A surface that places nonpolar side chains beside charged ones and exposed backbone poses a mixed chemical problem: a binder must cover the greasy groups without stranding the polar ones away from water. This site, on an ArsR family transcriptional regulator from Shewanella, is such a surface, formed by helices and short loops. The binder is a nanobody, and both chains are numbered sequentially rather than by an antibody scheme.

Target sequence: MKATTAQIQTQAQAQTHTQSQQRLNNRAALLKALAHPTRLWLVEQLEHQERCVCELTDGVDADISTVSKHLALLRQAGIVASRRVGKQIYYRLETPCLLGMLSCIETALAQSPGCCAKSLAAKTDKAKAIQSVR

Starting nanobody: DVQLVESGGGVVQPGGSLRLSCVASGYIDSSYLMGWYRQAPGKEREKVAHIEDEEFIYYADSAKGRFTISRDESKNTVYLQMNSLRPEDTAAYYCRARDLRRRISYWGQGTLVTVSS

In silico complex, binder last:
Amino acid sequence: MKATTAQIQTQAQAQTHTQSQQRLNNRAALLKALAHPTRLWLVEQLEHQERCVCELTDGVDADISTVSKHLALLRQAGIVASRRVGKQIYYRLETPCLLGMLSCIETALAQSPGCCAKSLAAKTDKAKAIQSVR
Amino acid sequence: DVQLVESGGGVVQPGGSLRLSCVASGYIDSSYLMGWYRQAPGKEREKVAHIEDEEFIYYADSAKGRFTISRDESKNTVYLQMNSLRPEDTAAYYCRARDLRRRISYWGQGTLVTVSS
Repeated sequence: MKATTAQIQTQAQAQTHTQSQQRLNNRAALLKALAHPTRLWLVEQLEHQERCVCELTDGVDADISTVSKHLALLRQAGIVASRRVGKQIYYRLETPCLLGMLSCIETALAQSPGCCAKSLAAKTDKAKAIQSVR
Repeated sequence: DVQLVESGGGVVQPGGSLRLSCVASGYIDSSYLMGWYRQAPGKEREKVAHIEDEEFIYYADSAKGRFTISRDESKNTVYLQMNSLRPEDTAAYYCRARDLRRRISYWGQGTLVTVSS
């Protein structure tokens, strides 16, 4: 017995809807992991090289447990990965484009010419007028 | 600069309670690690508790179950509620504000807690 065309379309729509909800939940979890000044600072420290907790805390014991908890949250979200080297645990950034994305958003909020075609066009016309006078 | 002023110390009988307060002057935000340390005569200074926010709280083993750290950002104040006090809790208690990003610590002058009959 074959499923009807309507049954097949309904099942496909339900699967697509579930995948869309999962994607939104995953995106929200990613953003929640970044929503803390300390975690954003840690991402910046890992931008160009992997580091151990001792390097991130300058060896200060009072900072180690707090920084390690923040790194665990970033790792659970997939933003950083860790590896053991001897007795040390090193962290690396798995999503290097994150900082570029934040910069783009910040630029747009400051009336970025690159993120608004209408605003960019208006600013470009204004800049050309200024240059021709000078 | 951050300046810290502790208060709430005093003399209390074993089993009693005290609430320490630490008022910060200057700007602090949620990325500051606020903490309480203590130093008994002849001993090294030790961490008692710290808090970044309600999700990031640490207690030393000696404090778990008896002490509660809390933070009121609107008042720039950190509290240590100390219950079931014991003579071994006798110490000078110091407030610390740690700027994790700048790696700078600020300390208060301390408040004395004495637990004795």

All structures and outcomes here come from computation, not from measurement. Each candidate carries substitutions in the parent sequence, the best nanobody so far.

At the start, the nanobody's CDR2 loop lies against a target helix: H50 hydrogen bonds to target T66, E52 to target T38 and H70, and F56 rests on target K69, H70 and L73. In CDR3, R98 and R103 form salt bridges with target D63 and D58, respectively.

The candidate F56G/R98K/R103K is predicted to destabilize the complex. Glycine removes the ring that covered target K69, H70 and L73, while lysines replace both salt-bridging arginines. No reliable binding geometry emerges, so the loss cannot be traced to any one substitution.

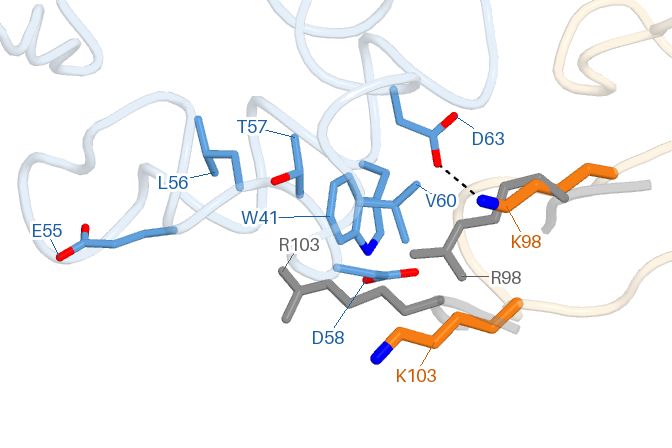
R103K and R98K are shown near target W41, E55, L56, D58 and D63, with old side chains in gray, new ones in orange and target residues in blue. These views use one predicted model apiece and draw its polar contacts as dashes; the text goes by what most predictions agree on, which may be fewer bonds.

I57Q leaves predicted affinity about the same. Isoleucine and glutamine at this CDR2 position both only graze target K69, which probably explains why polarity matters so little. The parent sequence is kept.

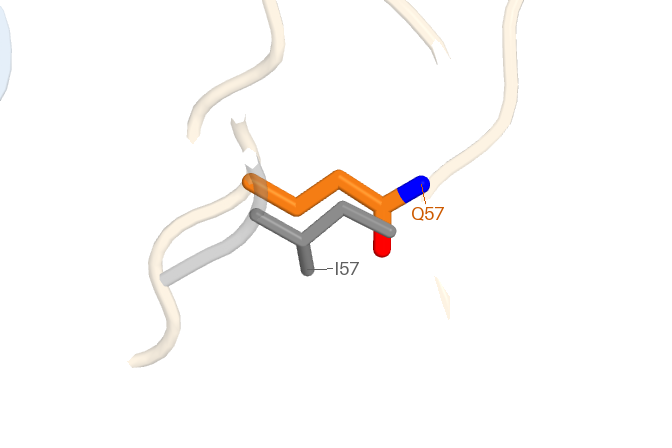
I57Q is shown with no target residue near enough to draw.

For S30R/L33I/R101Q, the predicted effect is positive, and this candidate becomes the parent sequence. In CDR1, marginal contacts turn into packing, R30 against target H36 and P37, and I33 against target A62, D63 and T66. Q101 in CDR3 keeps the contact with target W41, while framework K47 leaves target A62 for a salt bridge with D61. Closer CDR1 packing is a plausible cause, although no substitution is tested alone.

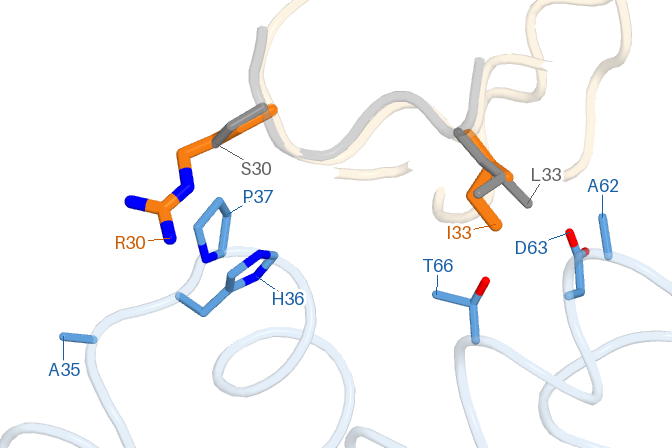
L33I and S30R are shown with target H36, P37, A62, D63 and T66.

R98F is predicted to stabilize the complex and is carried forward. The salt bridge to target D63 gives way to a ring lying against target V60 and D61, and the nanobody shifts on the surface. Its I33 moves to target D61, framework Y37 hydrogen bonds to that same aspartate, and H50 bonds to the backbone of target D63. The gain may reflect this whole rearrangement as much as the ring itself.

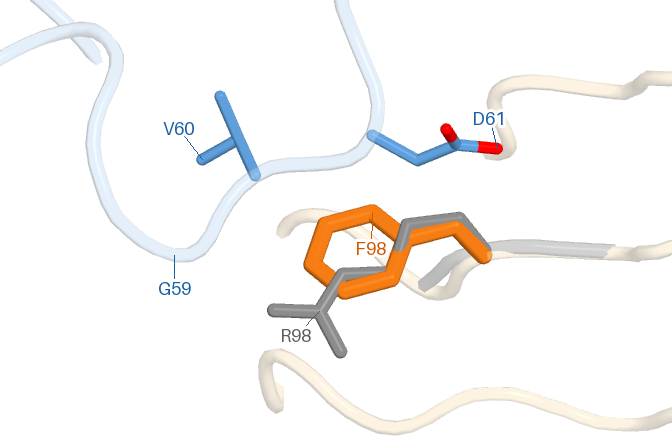
R98F is shown with target G59, V60 and D61, the old binder overlaid on the new pose.

With Y58W/R103Q, predicted affinity rises, and both substitutions enter the parent sequence. W58 in CDR2 sits against target D63, as tyrosine did. R103 by now only skims target W41 and G59, whereas Q103 meets G59 closely and hydrogen bonds to its backbone. Glycine leaves its backbone accessible to a side-chain amide, but the share of each substitution is unknown.

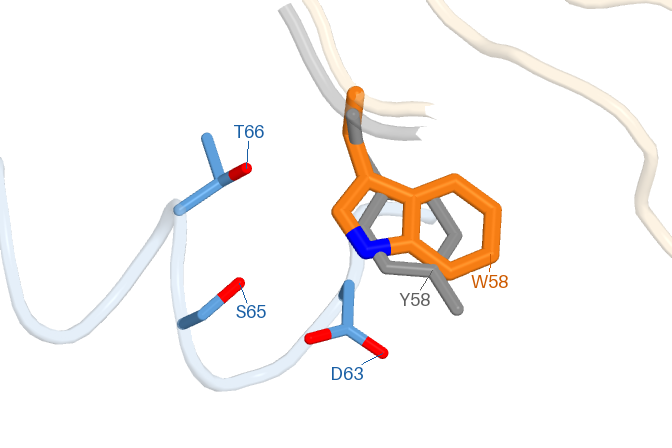
Y58W is shown with target D63, S65 and T66.

The predicted effect of R30Y is neutral, so arginine stays. In the current parent sequence, this CDR1 residue only brushes target P37, and tyrosine does no more.

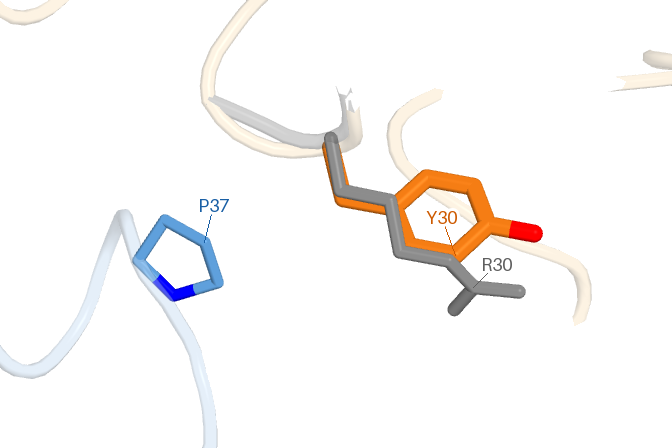
R30Y is shown beside target P37.

D53V is predicted to destabilize the complex greatly and is discarded. The CDR2 aspartate hydrogen bonds to target H36; valine bonds to it through the backbone and presses against H36 and P37. Elsewhere, nanobody Y37 and K47 lose their polar links to target D61, and H50 its bond to target D63. The added nonpolar contact apparently cannot repay these losses.

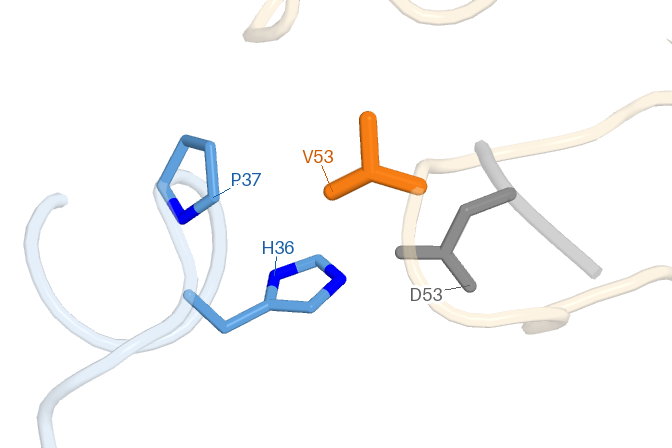
D53V is shown with target H36 and P37.

With S31P, predicted affinity falls sharply, and serine is retained. Either residue contacts target P37, but with proline, nanobody H50 loses its hold on target D63 and T66, and F98 parts from target G59. Proline restricts the backbone and may reshape CDR1 enough to disturb the other loops.

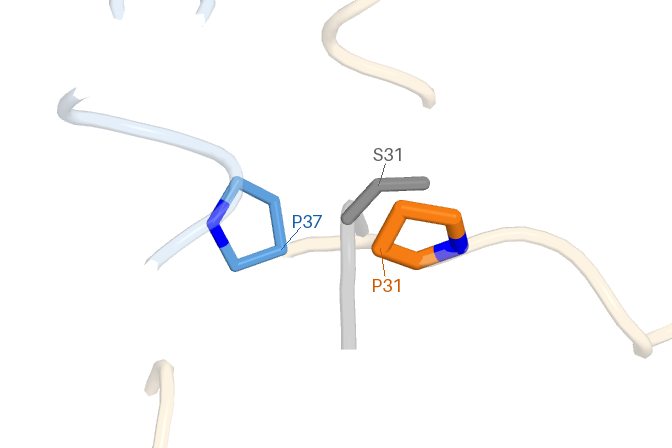
S31P is shown beside target P37.

F98H raises predicted affinity and joins the parent sequence. Histidine gives up packing on target G59 and V60, stays against D61, and adds a hydrogen bond to the G59 backbone. Nanobody Q103 gains contact with target W41, although Y37 and K47 lose their links to target D61. A ring that can also hydrogen bond seems well suited to this helix end.

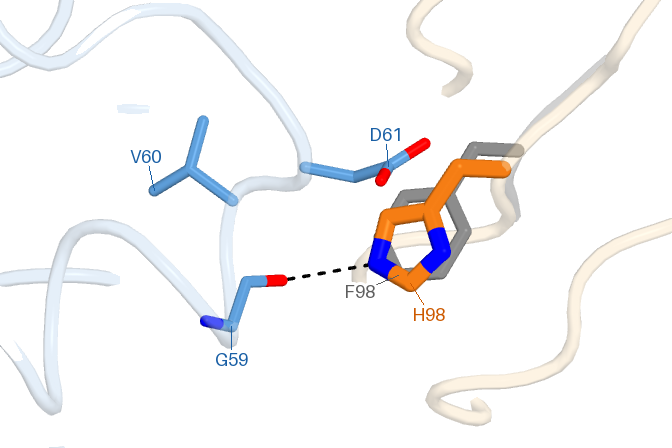
F98H is shown with target G59, V60 and D61.

For F56H/H98K/S105N, the predicted effect is strongly negative, and the parent sequence stands. H56 retains contact with target H70 but loses H36, and nanobody H50 loses its D63 and T66 contacts. In CDR3, K98 reproduces the histidine's contacts, and N105, like serine, hardly reaches target D61. This hints at weakened CDR2 packing without isolating a cause.

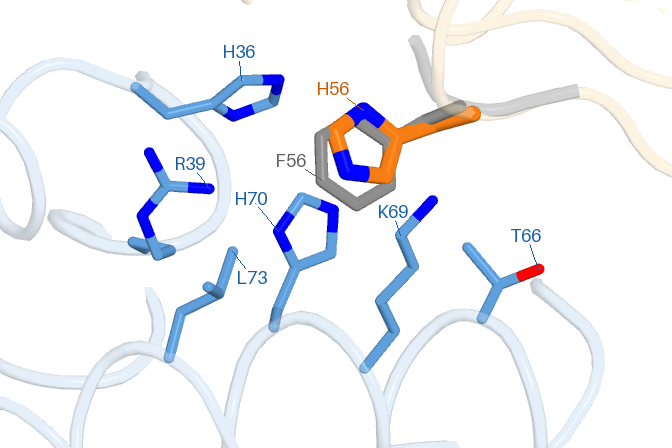
F56H is shown with target H36, K69, H70 and L73.

L100F lowers predicted affinity steeply and is not kept. The CDR3 leucine nestles among target T38, W41 and V60, with its backbone hydrogen bonded to W41. Phenylalanine preserves all this and also reaches target P37, while nanobody Q103 loses contact with W41. The contacts scarcely explain so large a fall; the ring may simply fit less well.

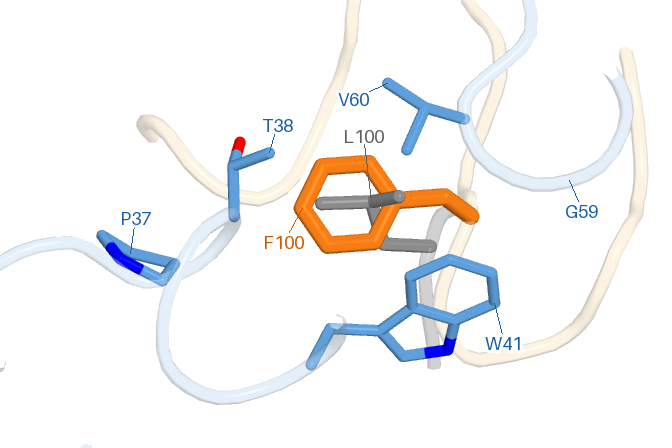
L100F is shown with target P37, T38, W41 and V60.

L100E is predicted to destabilize the complex severely, so leucine stays. The candidate cannot be placed on the target with confidence. A likely reason is the cost of stripping water from a carboxylate to set it beside target W41 and V60.

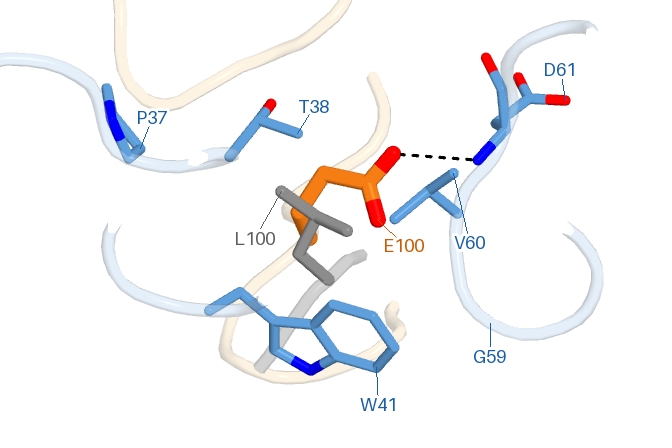
L100E is shown with target T38, W41, V60 and D61.

S31G/E52I/S105R has a large negative predicted effect and is set aside. No dependable structure results. Isoleucine cannot make the side-chain hydrogen bonds of E52 to target T38 and H70, whereas nanobody S31 and S105 are peripheral in the parent sequence. E52I is thus the natural suspect, though the other substitutions may contribute.

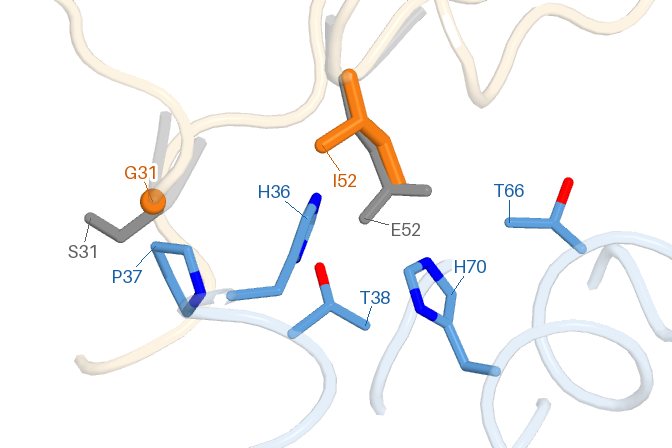
E52I and S31G are shown with target H36, P37, T38, T66 and H70.

With W58T/L100I, predicted affinity falls far, and neither substitution is kept. T58 hydrogen bonds to target D63, as W58 does in the parent sequence, but lacks the ring's packing. I100 holds target T38 and W41 but no longer reaches V60, and nanobody H50 loses contacts with target D63 and T66. Poorer coverage at either substituted position could be responsible.

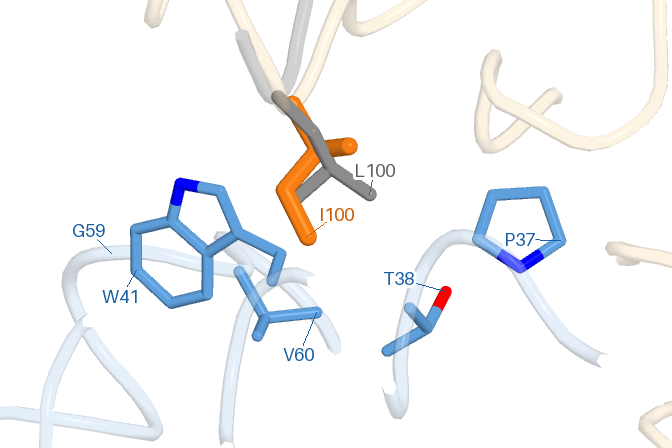
L100I is shown with target P37, T38, W41 and V60.

I33W/L100G is predicted to destabilize the complex greatly and is rejected. Its binding geometry is uncertain. Glycine removes the side chain that covered target T38, W41 and V60, while tryptophan adds bulk where I33 now touches V60. A cavity, crowding or both may be at fault.

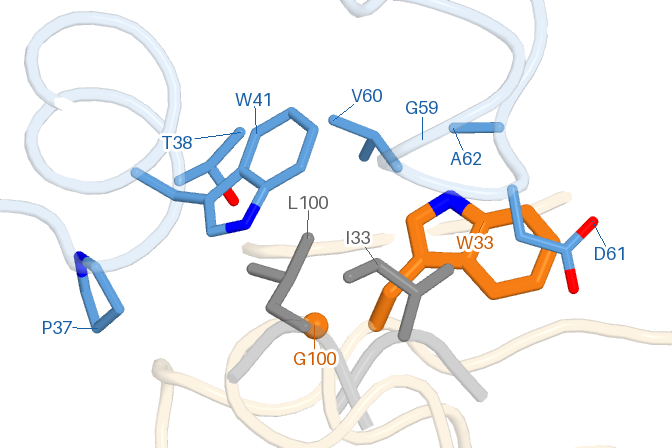
L100G and I33W are shown with target T38, W41, V60, D61 and A62.

For Q103Y, the predicted effect is strongly negative, and glutamine remains. Tyrosine still lies against target G59 but forfeits the backbone hydrogen bond and the contact with target W41. As the only substitution, it suggests that the amide's reach and bonding geometry matter here.

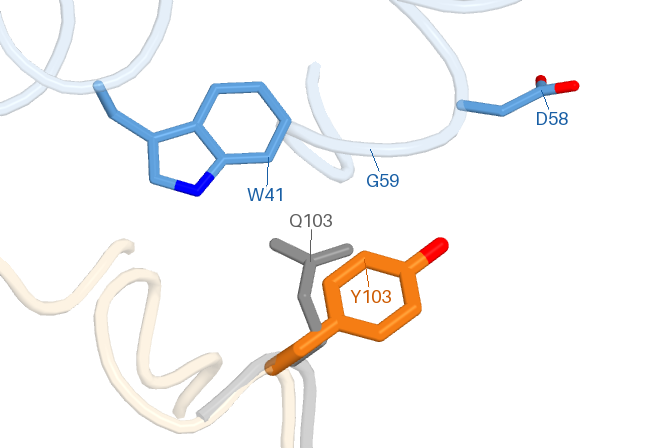
Q103Y is shown with target W41, D58 and G59.

L100Y lowers predicted affinity, leaving the parent sequence unchanged. Tyrosine keeps the leucine's contacts and adds hydrogen bonds to the side chain and backbone of target T38, but nanobody Q103 again loses target W41. Those bonds may partly offset an awkward ring, which would explain a milder loss than with phenylalanine.

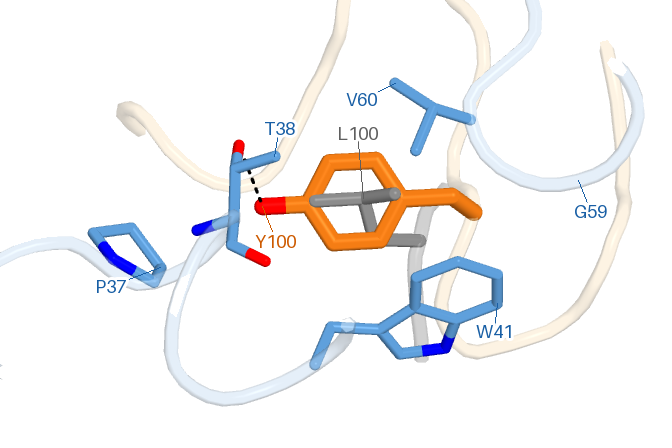
L100Y is shown with target P37, T38, W41 and V60.

The best design is therefore S30R/L33I/Y58W/R98H/R101Q/R103Q relative to the start, with much higher predicted affinity and a confidently modelled interface.

Final nanobody: DVQLVESGGGVVQPGGSLRLSCVASGYIDRSYIMGWYRQAPGKEREKVAHIEDEEFIWYADSAKGRFTISRDESKNTVYLQMNSLRPEDTAAYYCRAHDLQRQISYWGQGTLVTVSS

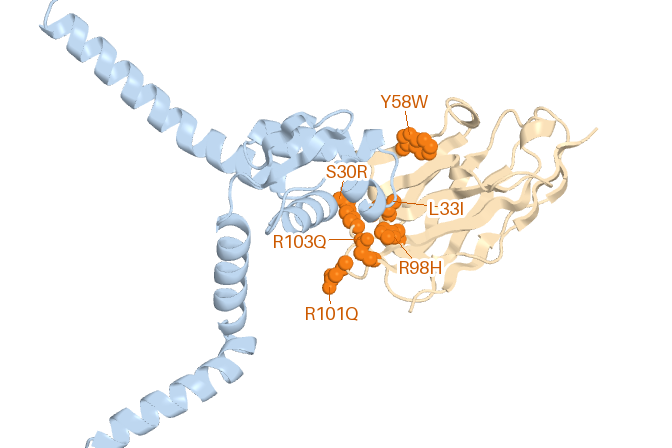
The whole final complex is shown with the target in pale blue, the binder in pale orange and the side chains that differ from the start as orange spheres.

The predictions favor a binder that answers each part of this site with matching chemistry. The patch formed by target T38, W41 and V60 prefers leucine at binder position 100 among the residues tried, with I33 also covering V60. The backbone of target G59 favors hydrogen-bonding side chains that also pack, here H98 and Q103. Binder R96, never varied, pairs with target D61.

In CDR2, the favored design keeps polar E52 and D53 for hydrogen bonds to target T38, H70 and H36, and aromatic F56 across those histidines. Binder H50 and W58 combine packing and hydrogen bonding around target D63. Positions 30 and 57 lie at the margin and tolerate the single substitutions tried.

The predictions argue against an aromatic ring or a negative charge at binder position 100, tyrosine at 103, valine at 53 and proline at 31. Evidence against smaller residues at 56, 58 and 100 is less direct, since it comes only from combined substitutions. A new local contact is no guarantee of higher predicted affinity, so each substitution must be judged by what the whole interface gains and loses.